Mutating a minibinder against a Sel1 repeat protein

Our target is a Sel1 repeat family protein from Immundisolibacter cernigliae.

Target sequence: MEHLGQGVPQDYVQAVKWYRLAAEQGRAAAQRTLGFMYDKGQGVPQDYVQAVKWYRLAAEQGDAAAQNNLGTMYDYGRGVPQDYVQAHKWYSLAASQALTKSESHEQVVKNRDQAAARMTPAQIAEAKRLAREWTPKSEGLGQ

Starting binder: MTKKEAKKELLKLMFKPMQPALNKLLDIVDDPSVSQEDKDEAKDAIAAIVEGYEDLVDYLRKN

The two are predicted to dock like this:
Amino acid sequence: MEHLGQGVPQDYVQAVKWYRLAAEQGRAAAQRTLGFMYDKGQGVPQDYVQAVKWYRLAAEQGDAAAQNNLGTMYDYGRGVPQDYVQAHKWYSLAASQALTKSESHEQVVKNRDQAAARMTPAQIAEAKRLAREWTPKSEGLGQ
Amino acid sequence: MTKKEAKKELLKLMFKPMQPALNKLLDIVDDPSVSQEDKDEAKDAIAAIVEGYEDLVDYLRKN
Repeated sequence: MEHLGQGVPQDYVQAVKWYRLAAEQGRAAAQRTLGFMYDKGQGVPQDYVQAVKWYRLAAEQGDAAAQNNLGTMYDYGRGVPQDYVQAHKWYSLAASQALTKSESHEQVVKNRDQAAARMTPAQIAEAKRLAREWTPKSEGLGQ
Repeated sequence: MTKKEAKKELLKLMFKPMQPALNKLLDIVDDPSVSQEDKDEAKDAIAAIVEGYEDLVDYLRKN
């Protein structure tokens, strides 16, 4: 199955419509997937600013995949200025939610550690503090 | 077939029938002759179907 530049073009356009409706209702997983569609240009032109917007909404609700993806946006400065402190914070939050070892969990930990390698000890301490102080937003307001 | 391949096949089996259902619901949303109440119900149904699929994806990635 091809995700980028292939597949059924009408299906991608229609999928964006489905996911936008769900994301606008505050559904975190739909927000993450809509963010991914903007990130990769699936069904919409690639737009990192829109990708960050949707990833952040999902990440603030505790969606671990969105937290990792938001981390990569900060890590590489896509749609936001590059910021390793923010990247490490979001990777740490994503990693803390993994209950089993999986391919995606291992990648999140690698992403976090690679960001840490580019940071001072003070920056790492700040990222850890931000992660500890973070609390998820409730979906109940956006039912 | 590996466990990873079986999970991909399950997701394809779930997603394939969802597409025509979601597209029919979109037709309702986009139909100017349909009441706003019925459009809102179609939007809610789209959101519920999408969330259910994403919950399955998340479950399979964690397990």

Every structure and effect here comes from computational prediction, with no experimental confirmation.

Variant 1. The binder containing L22I+E51Y+R61T is predicted to bind far more loosely than the starting design, our initial reference. There, L22 in the binder's first helix rests against target W18, E51 in the second lies against target R27, and R61 has no steady partner. The variant cannot be placed reliably, so we cannot trace which mutation matters.

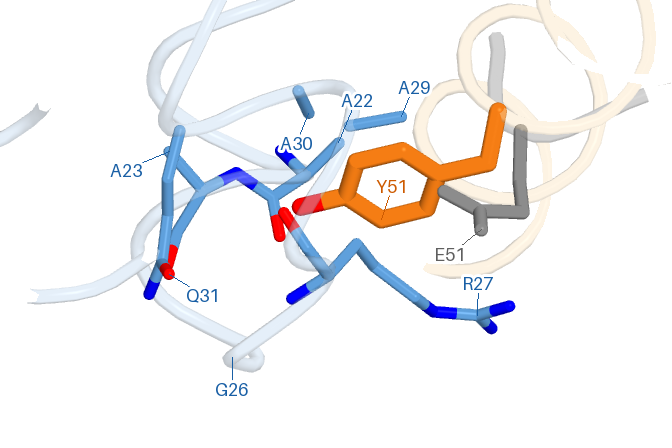
E51Y, laid onto the earlier pose near target R27 and A29, with the old side chain gray, the new one orange and target residues blue. Here and below, any dashes link polar atoms that lie close in one sampled model; the description keeps to bonds found in a majority of the models.

Variant 2. In the D27A+A48E+E51Q variant, the predicted bond with the target is stronger than in the reference. Binder A48 only grazes target R27, whereas E48 forms a salt bridge with it. Q51 eases away from that arginine, and binder position 27 stays out of contact. The new charge pair is a plausible source of the gain, though it isn't tested alone. This variant becomes the reference.

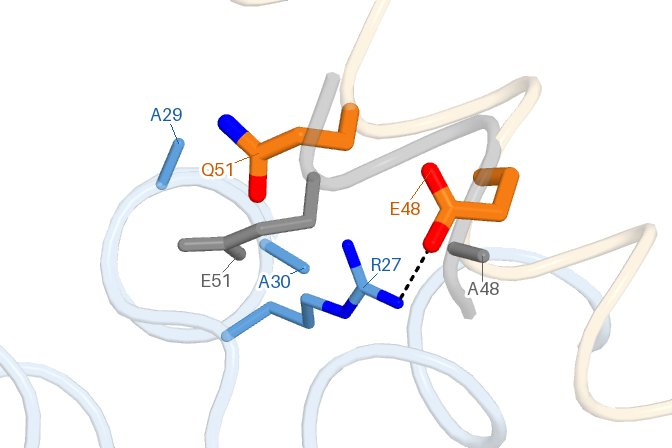
E51Q and A48E with target R27, A29 and A30.

Variant 3. Introducing L22V+D58L+R61F is expected to lower binding sharply. Leucine cannot keep the salt bridge from binder D58 to target R32, and F61 finds no partner. The smaller V22 still reaches target W18, but the binder shifts, and its N23 loses hold of target Q14 and W18. Both helices give up polar contacts, and either loss could contribute.

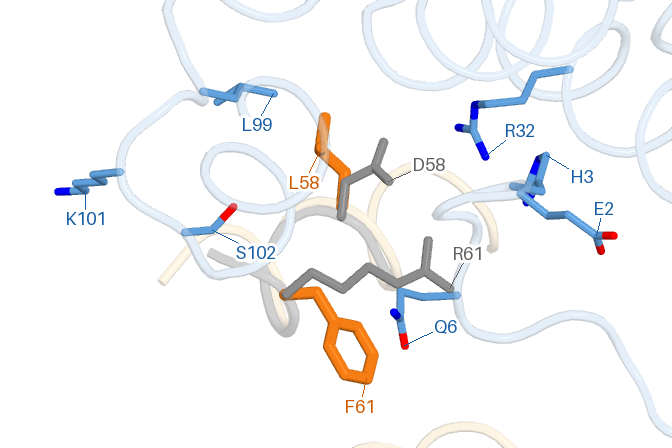
R61F and D58L near target H3, R32 and L99.

Variant 4. Applied to the reference, F15M+Q51E+K62R is roughly binding-neutral in the prediction. M15 only brushes target W18, where the phenylalanine sat firmly. Meanwhile, E51 makes a salt bridge to target R27, and R62 reaches target L99. Gains and losses may cancel, and we keep the reference.

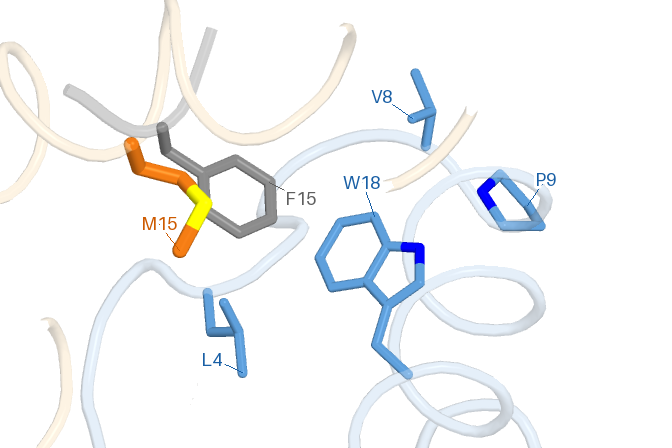
F15M with target L4, V8, P9 and W18.

Variant 5. The sequence containing A47K+Q51M+E54L is predicted to bind more loosely. In the reference, binder E54 hydrogen-bonds to target H3, Y19 and T33 and pairs with target R32. Leucine keeps only nonpolar contact there. K47 trades target A22 for L21 and Q25, M51 leans on target R27, and the binder shifts, losing its hydrogen bonds to target Q25. New contacts along the first helix apparently cannot make up the difference.

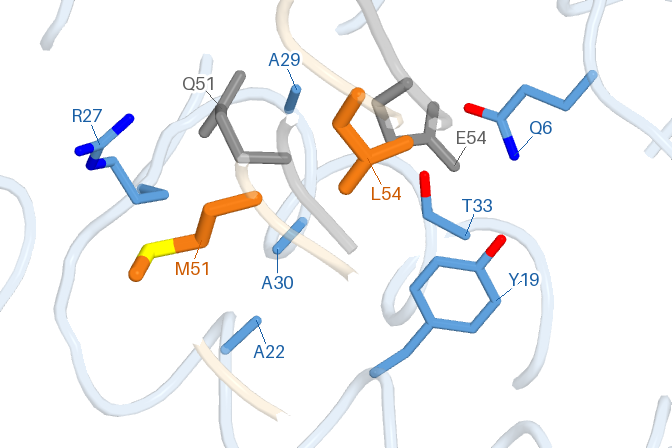
E54L and Q51M with target Y19, R27, A29 and T33.

Variant 6. With K8H+K12F+L22W, the modelled bond is far weaker, and no dependable arrangement of the complex emerges. Binder K8 and K12 have no steady partners in the reference, while L22 sits against target W18. A bulky tryptophan may not fit there. Since isoleucine and valine also appear in much weaker variants, leucine's particular shape may matter.

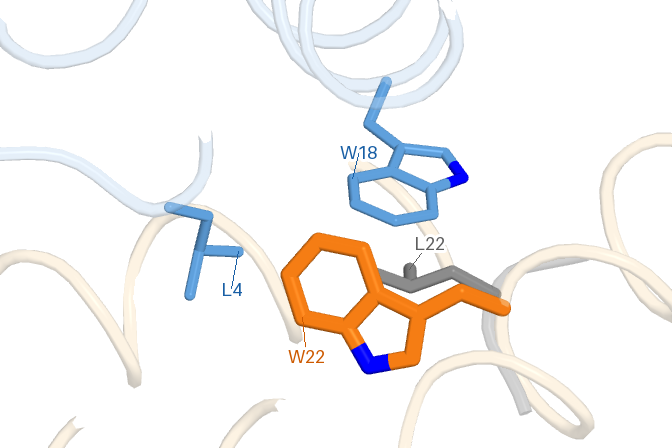
L22W with target L4 and W18.

Variant 7. Introducing Q51R+E54Q+K62E should, by prediction, lower binding greatly. Q54 preserves the hydrogen bonds to target Y19 and T33 but loses the one to H3 and, being neutral, the salt bridge to R32. R51 puts a positive charge beside target R27. Although E62 gains a hydrogen bond to target S102, the poorer charge match at both arginines probably outweighs it.

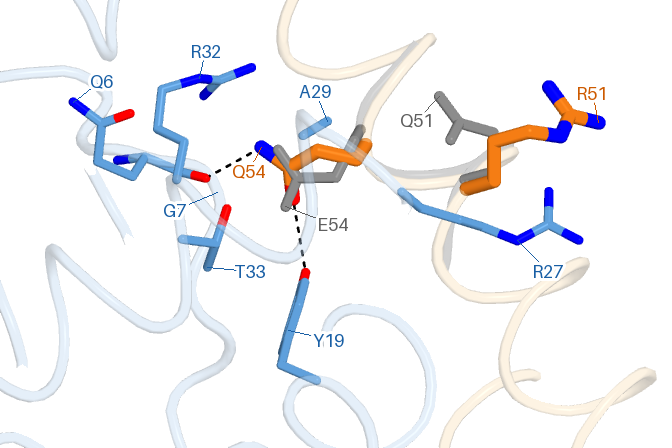
E54Q and Q51R with target Y19, R27, R32 and T33.

Variant 8. Applied to the reference, K43S+D44T+E54R strongly disfavors predicted binding. In the reference, binder K43 lies along target L21, its backbone and D44 hydrogen-bond to target Q25, and E54 pairs with target R32. The variant's placement is uncertain, so we can only suspect that shortening the lysine and bringing a positive charge toward R32 are costly.

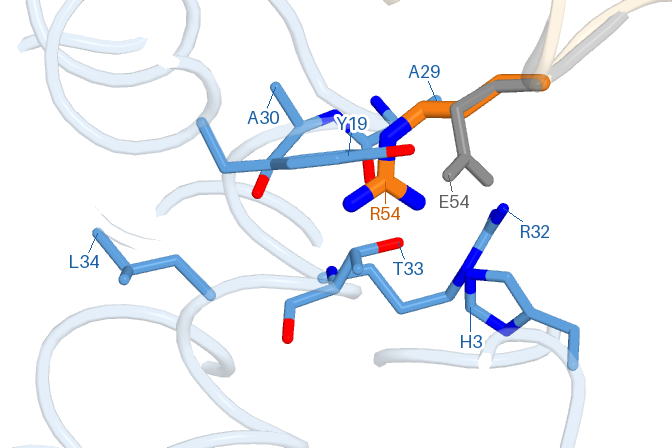
E54R, laid onto the earlier pose near target Y19, R32 and T33.

Variant 9. The sequence containing K43E+D44Y+Q51F is predicted to bind much more loosely. E43 still touches target L21, but neither it nor Y44 keeps a hydrogen bond to target Q25. F51 settles against target R27, and binder N23 parts from target Q14. Some nonpolar contacts appear elsewhere, so the contacts only partly explain a drop this large.

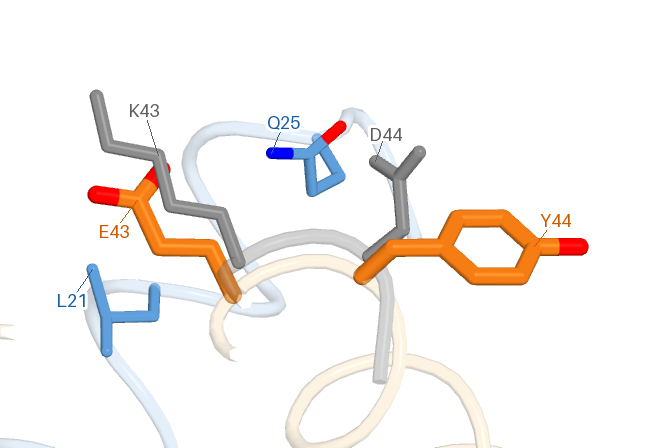
K43E and D44Y with target L21 and Q25.

Variant 10. In the K8L+N23I+V50I variant, the computed bond is weaker than in the reference. Binder N23 both rests on target W18 and hydrogen-bonds to it, while isoleucine merely skims it. I50 keeps valine's neighbors, target W18, Y19 and A22, and L8 just reaches target L4. The missing hydrogen bond is a likely cost, suggesting that even an aromatic residue can benefit from a polar partner.

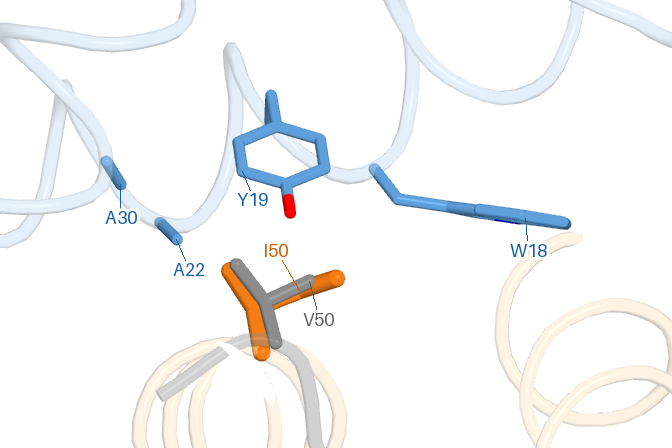
V50I with target W18, Y19, A22 and A30.

Variant 11. Introducing E54H+D58S+R61N is expected to lower binding. H54 retains a hydrogen bond to target Y19 but not to H3 or T33, S58 falls out of contact, and N61 only grazes target L99. Target R32 is thus left without its acidic partners. A new salt bridge from binder K4 to target E103 does not seem to compensate.

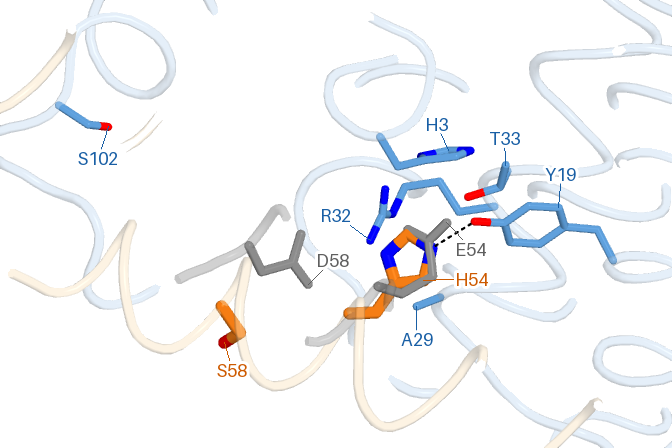
E54H and D58S with target Y19, R32 and T33.

Variant 12. Applied to the reference, M14A+D44R+A47G favors binding in the prediction. Glycine gives up alanine's contact with target A22, and its backbone now hydrogen-bonds to target R27. Binder I46 also reaches target L21. R44 loses the aspartate's hydrogen bond to target Q25, so that bond looks dispensable, and binder position 14 stays out of contact. Perhaps removing the side chain at 47 lets the helix sit closer, though glycine isn't tested alone. We carry all three mutations into the new reference.

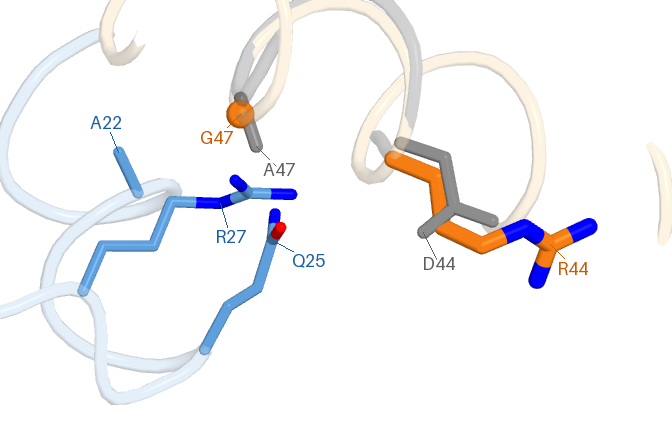
A47G and D44R with target A22, Q25 and R27.

Variant 13. The sequence containing K8E+E48A+V50R is predicted to bind far more loosely, with no trustworthy placement on the target. Binder K8 has no steady contact to lose, but E48A removes the acid that pairs with target R27. V50R puts a long, charged side chain where valine nestles against target Y19 and A22. Either of these could be disruptive.

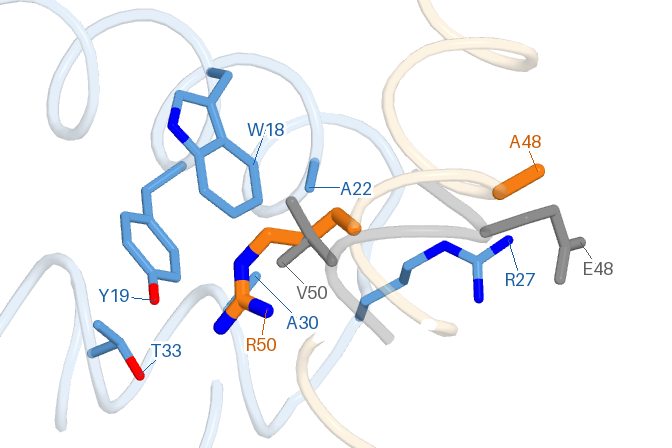
V50R and E48A with target Y19, A22 and R27.

Variant 14. With Y53Q+D58S+R61D, the modelled bond is much weaker. Binder Y53 only brushes target L4 and Y19, and Q53 keeps just the latter. The other mutations remove like-charge pairings, binder D58 with target D63 and binder R61 with target R32, which ought to help. But the salt bridge from D58 to target R32 goes too, D61 doesn't replace it, and binder F15 leaves target W18. Those losses seem to dominate.

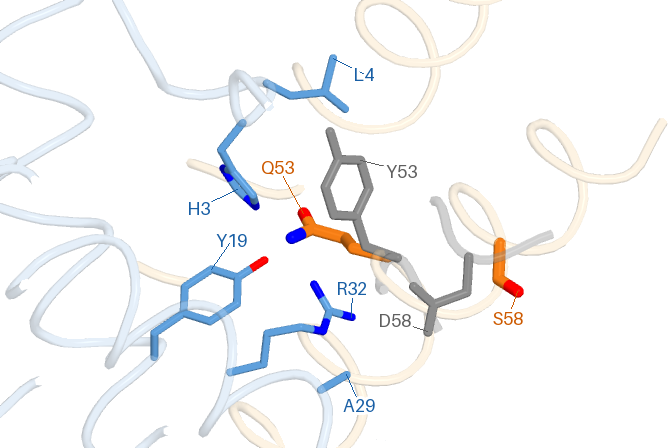
Y53Q and D58S with target L4, Y19 and R32.

Variant 15. Introducing N23L+G47H+E54M is expected to lower binding steeply, and the complex cannot be modelled with confidence. Leucine and methionine cannot reproduce the polar bonds of binder N23 to target W18, or of binder E54 to target Y19, R32 and T33. Histidine adds bulk where the glycine backbone meets target R27. We can't separate these possible causes.

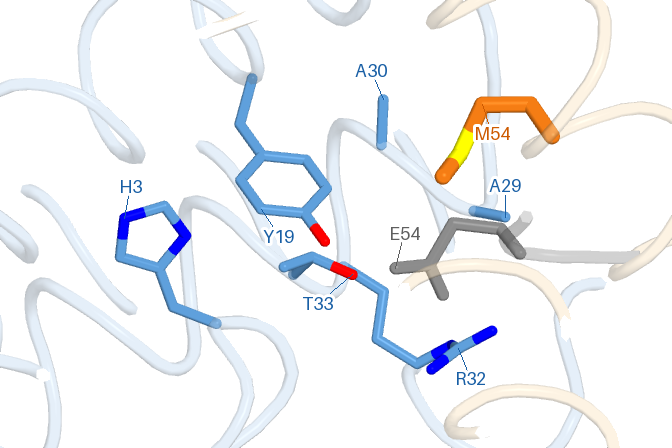
E54M with target Y19, A29, R32 and T33.

Variant 16. Applied to the reference, F15W+Q51N+E54R heavily disfavors predicted binding. W15 stays on target W18, swapping target L4 for V8, and N51 lies against target R27. R54 still touches target Y19 and A29, but loses its hydrogen bonds and confronts target R32 with a like charge. Binder G47 and E48 also let go of target R27. The charge reversal may unsettle this whole stretch of helix.

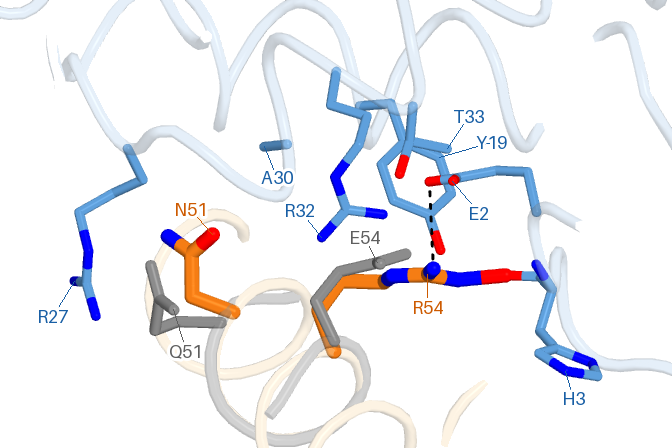
E54R and Q51N with target Y19, R27, R32 and T33.

Variant 17. The sequence containing V29L+E54Q+V57Y is predicted to bind more loosely. L29 makes less contact with target L21 than valine does, and Y57, despite its size, still only grazes target M1. Q54 again keeps the hydrogen bonds to target Y19 and T33 without the salt bridge to R32. This suggests that glutamate's charge matters beyond its shape.

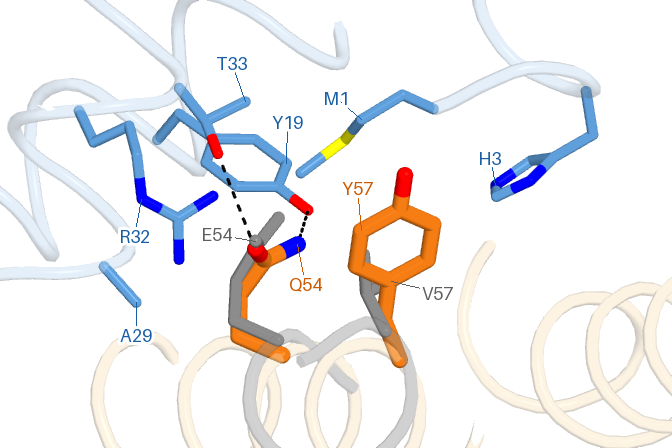
E54Q and V57Y with target M1, Y19, R32 and T33.

Variant 18. In the F15K+V50D+E54K variant, the computed bond is far weaker, and the binder's position is unresolved. Charges replace binder F15, which rests on target L4 and W18, and binder V50, which rests on target Y19 and A22. Lysine also replaces the acid facing target R32. Buried charge and repulsion are both plausible explanations.

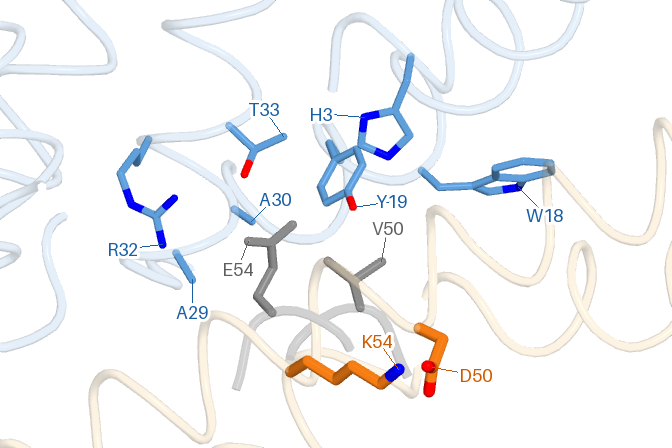
E54K and V50D with target W18, Y19, R32 and T33.

The best design overall is variant 12, which carries M14A+D27A+D44R+A47G+A48E+E51Q. It is predicted to bind far better than the starting design, and its interface is modelled with confidence.

Final binder: MTKKEAKKELLKLAFKPMQPALNKLLAIVDDPSVSQEDKDEAKRAIGEIVQGYEDLVDYLRKN

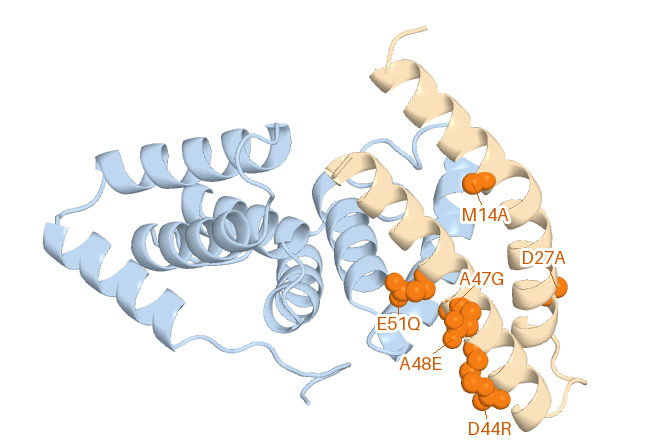
The final complex, with the target pale blue, the binder pale orange and side chains that differ from the start as orange spheres.

So what does this target want? Since the mutations come in groups, our answer is an inference. The predictions favor nonpolar cover over target W18, Y19, L21 and A22, supplied by binder F15, L22, V29, I46 and V50 and helped by the stem of K43. Around target W18, binder Q19 adds contact and N23 a hydrogen bond. Leucine looks preferable at binder position 22, while methionine appears tolerable at 15.

The predictions also favor acids facing the target's arginines: binder E48 for R27, and binder E54 and D58 for R32. The evidence is most consistent for E54, which also hydrogen-bonds to target Y19 and T33: every variant that replaces it fares worse. At binder position 47, they favor glycine, whose backbone can meet target R27.

They argue against charges at binder position 50, large side chains at 47, nonpolar replacements for N23, and positive charges at 51 or 54. Extra contacts at the edges do not appear to repay the loss of these central interactions.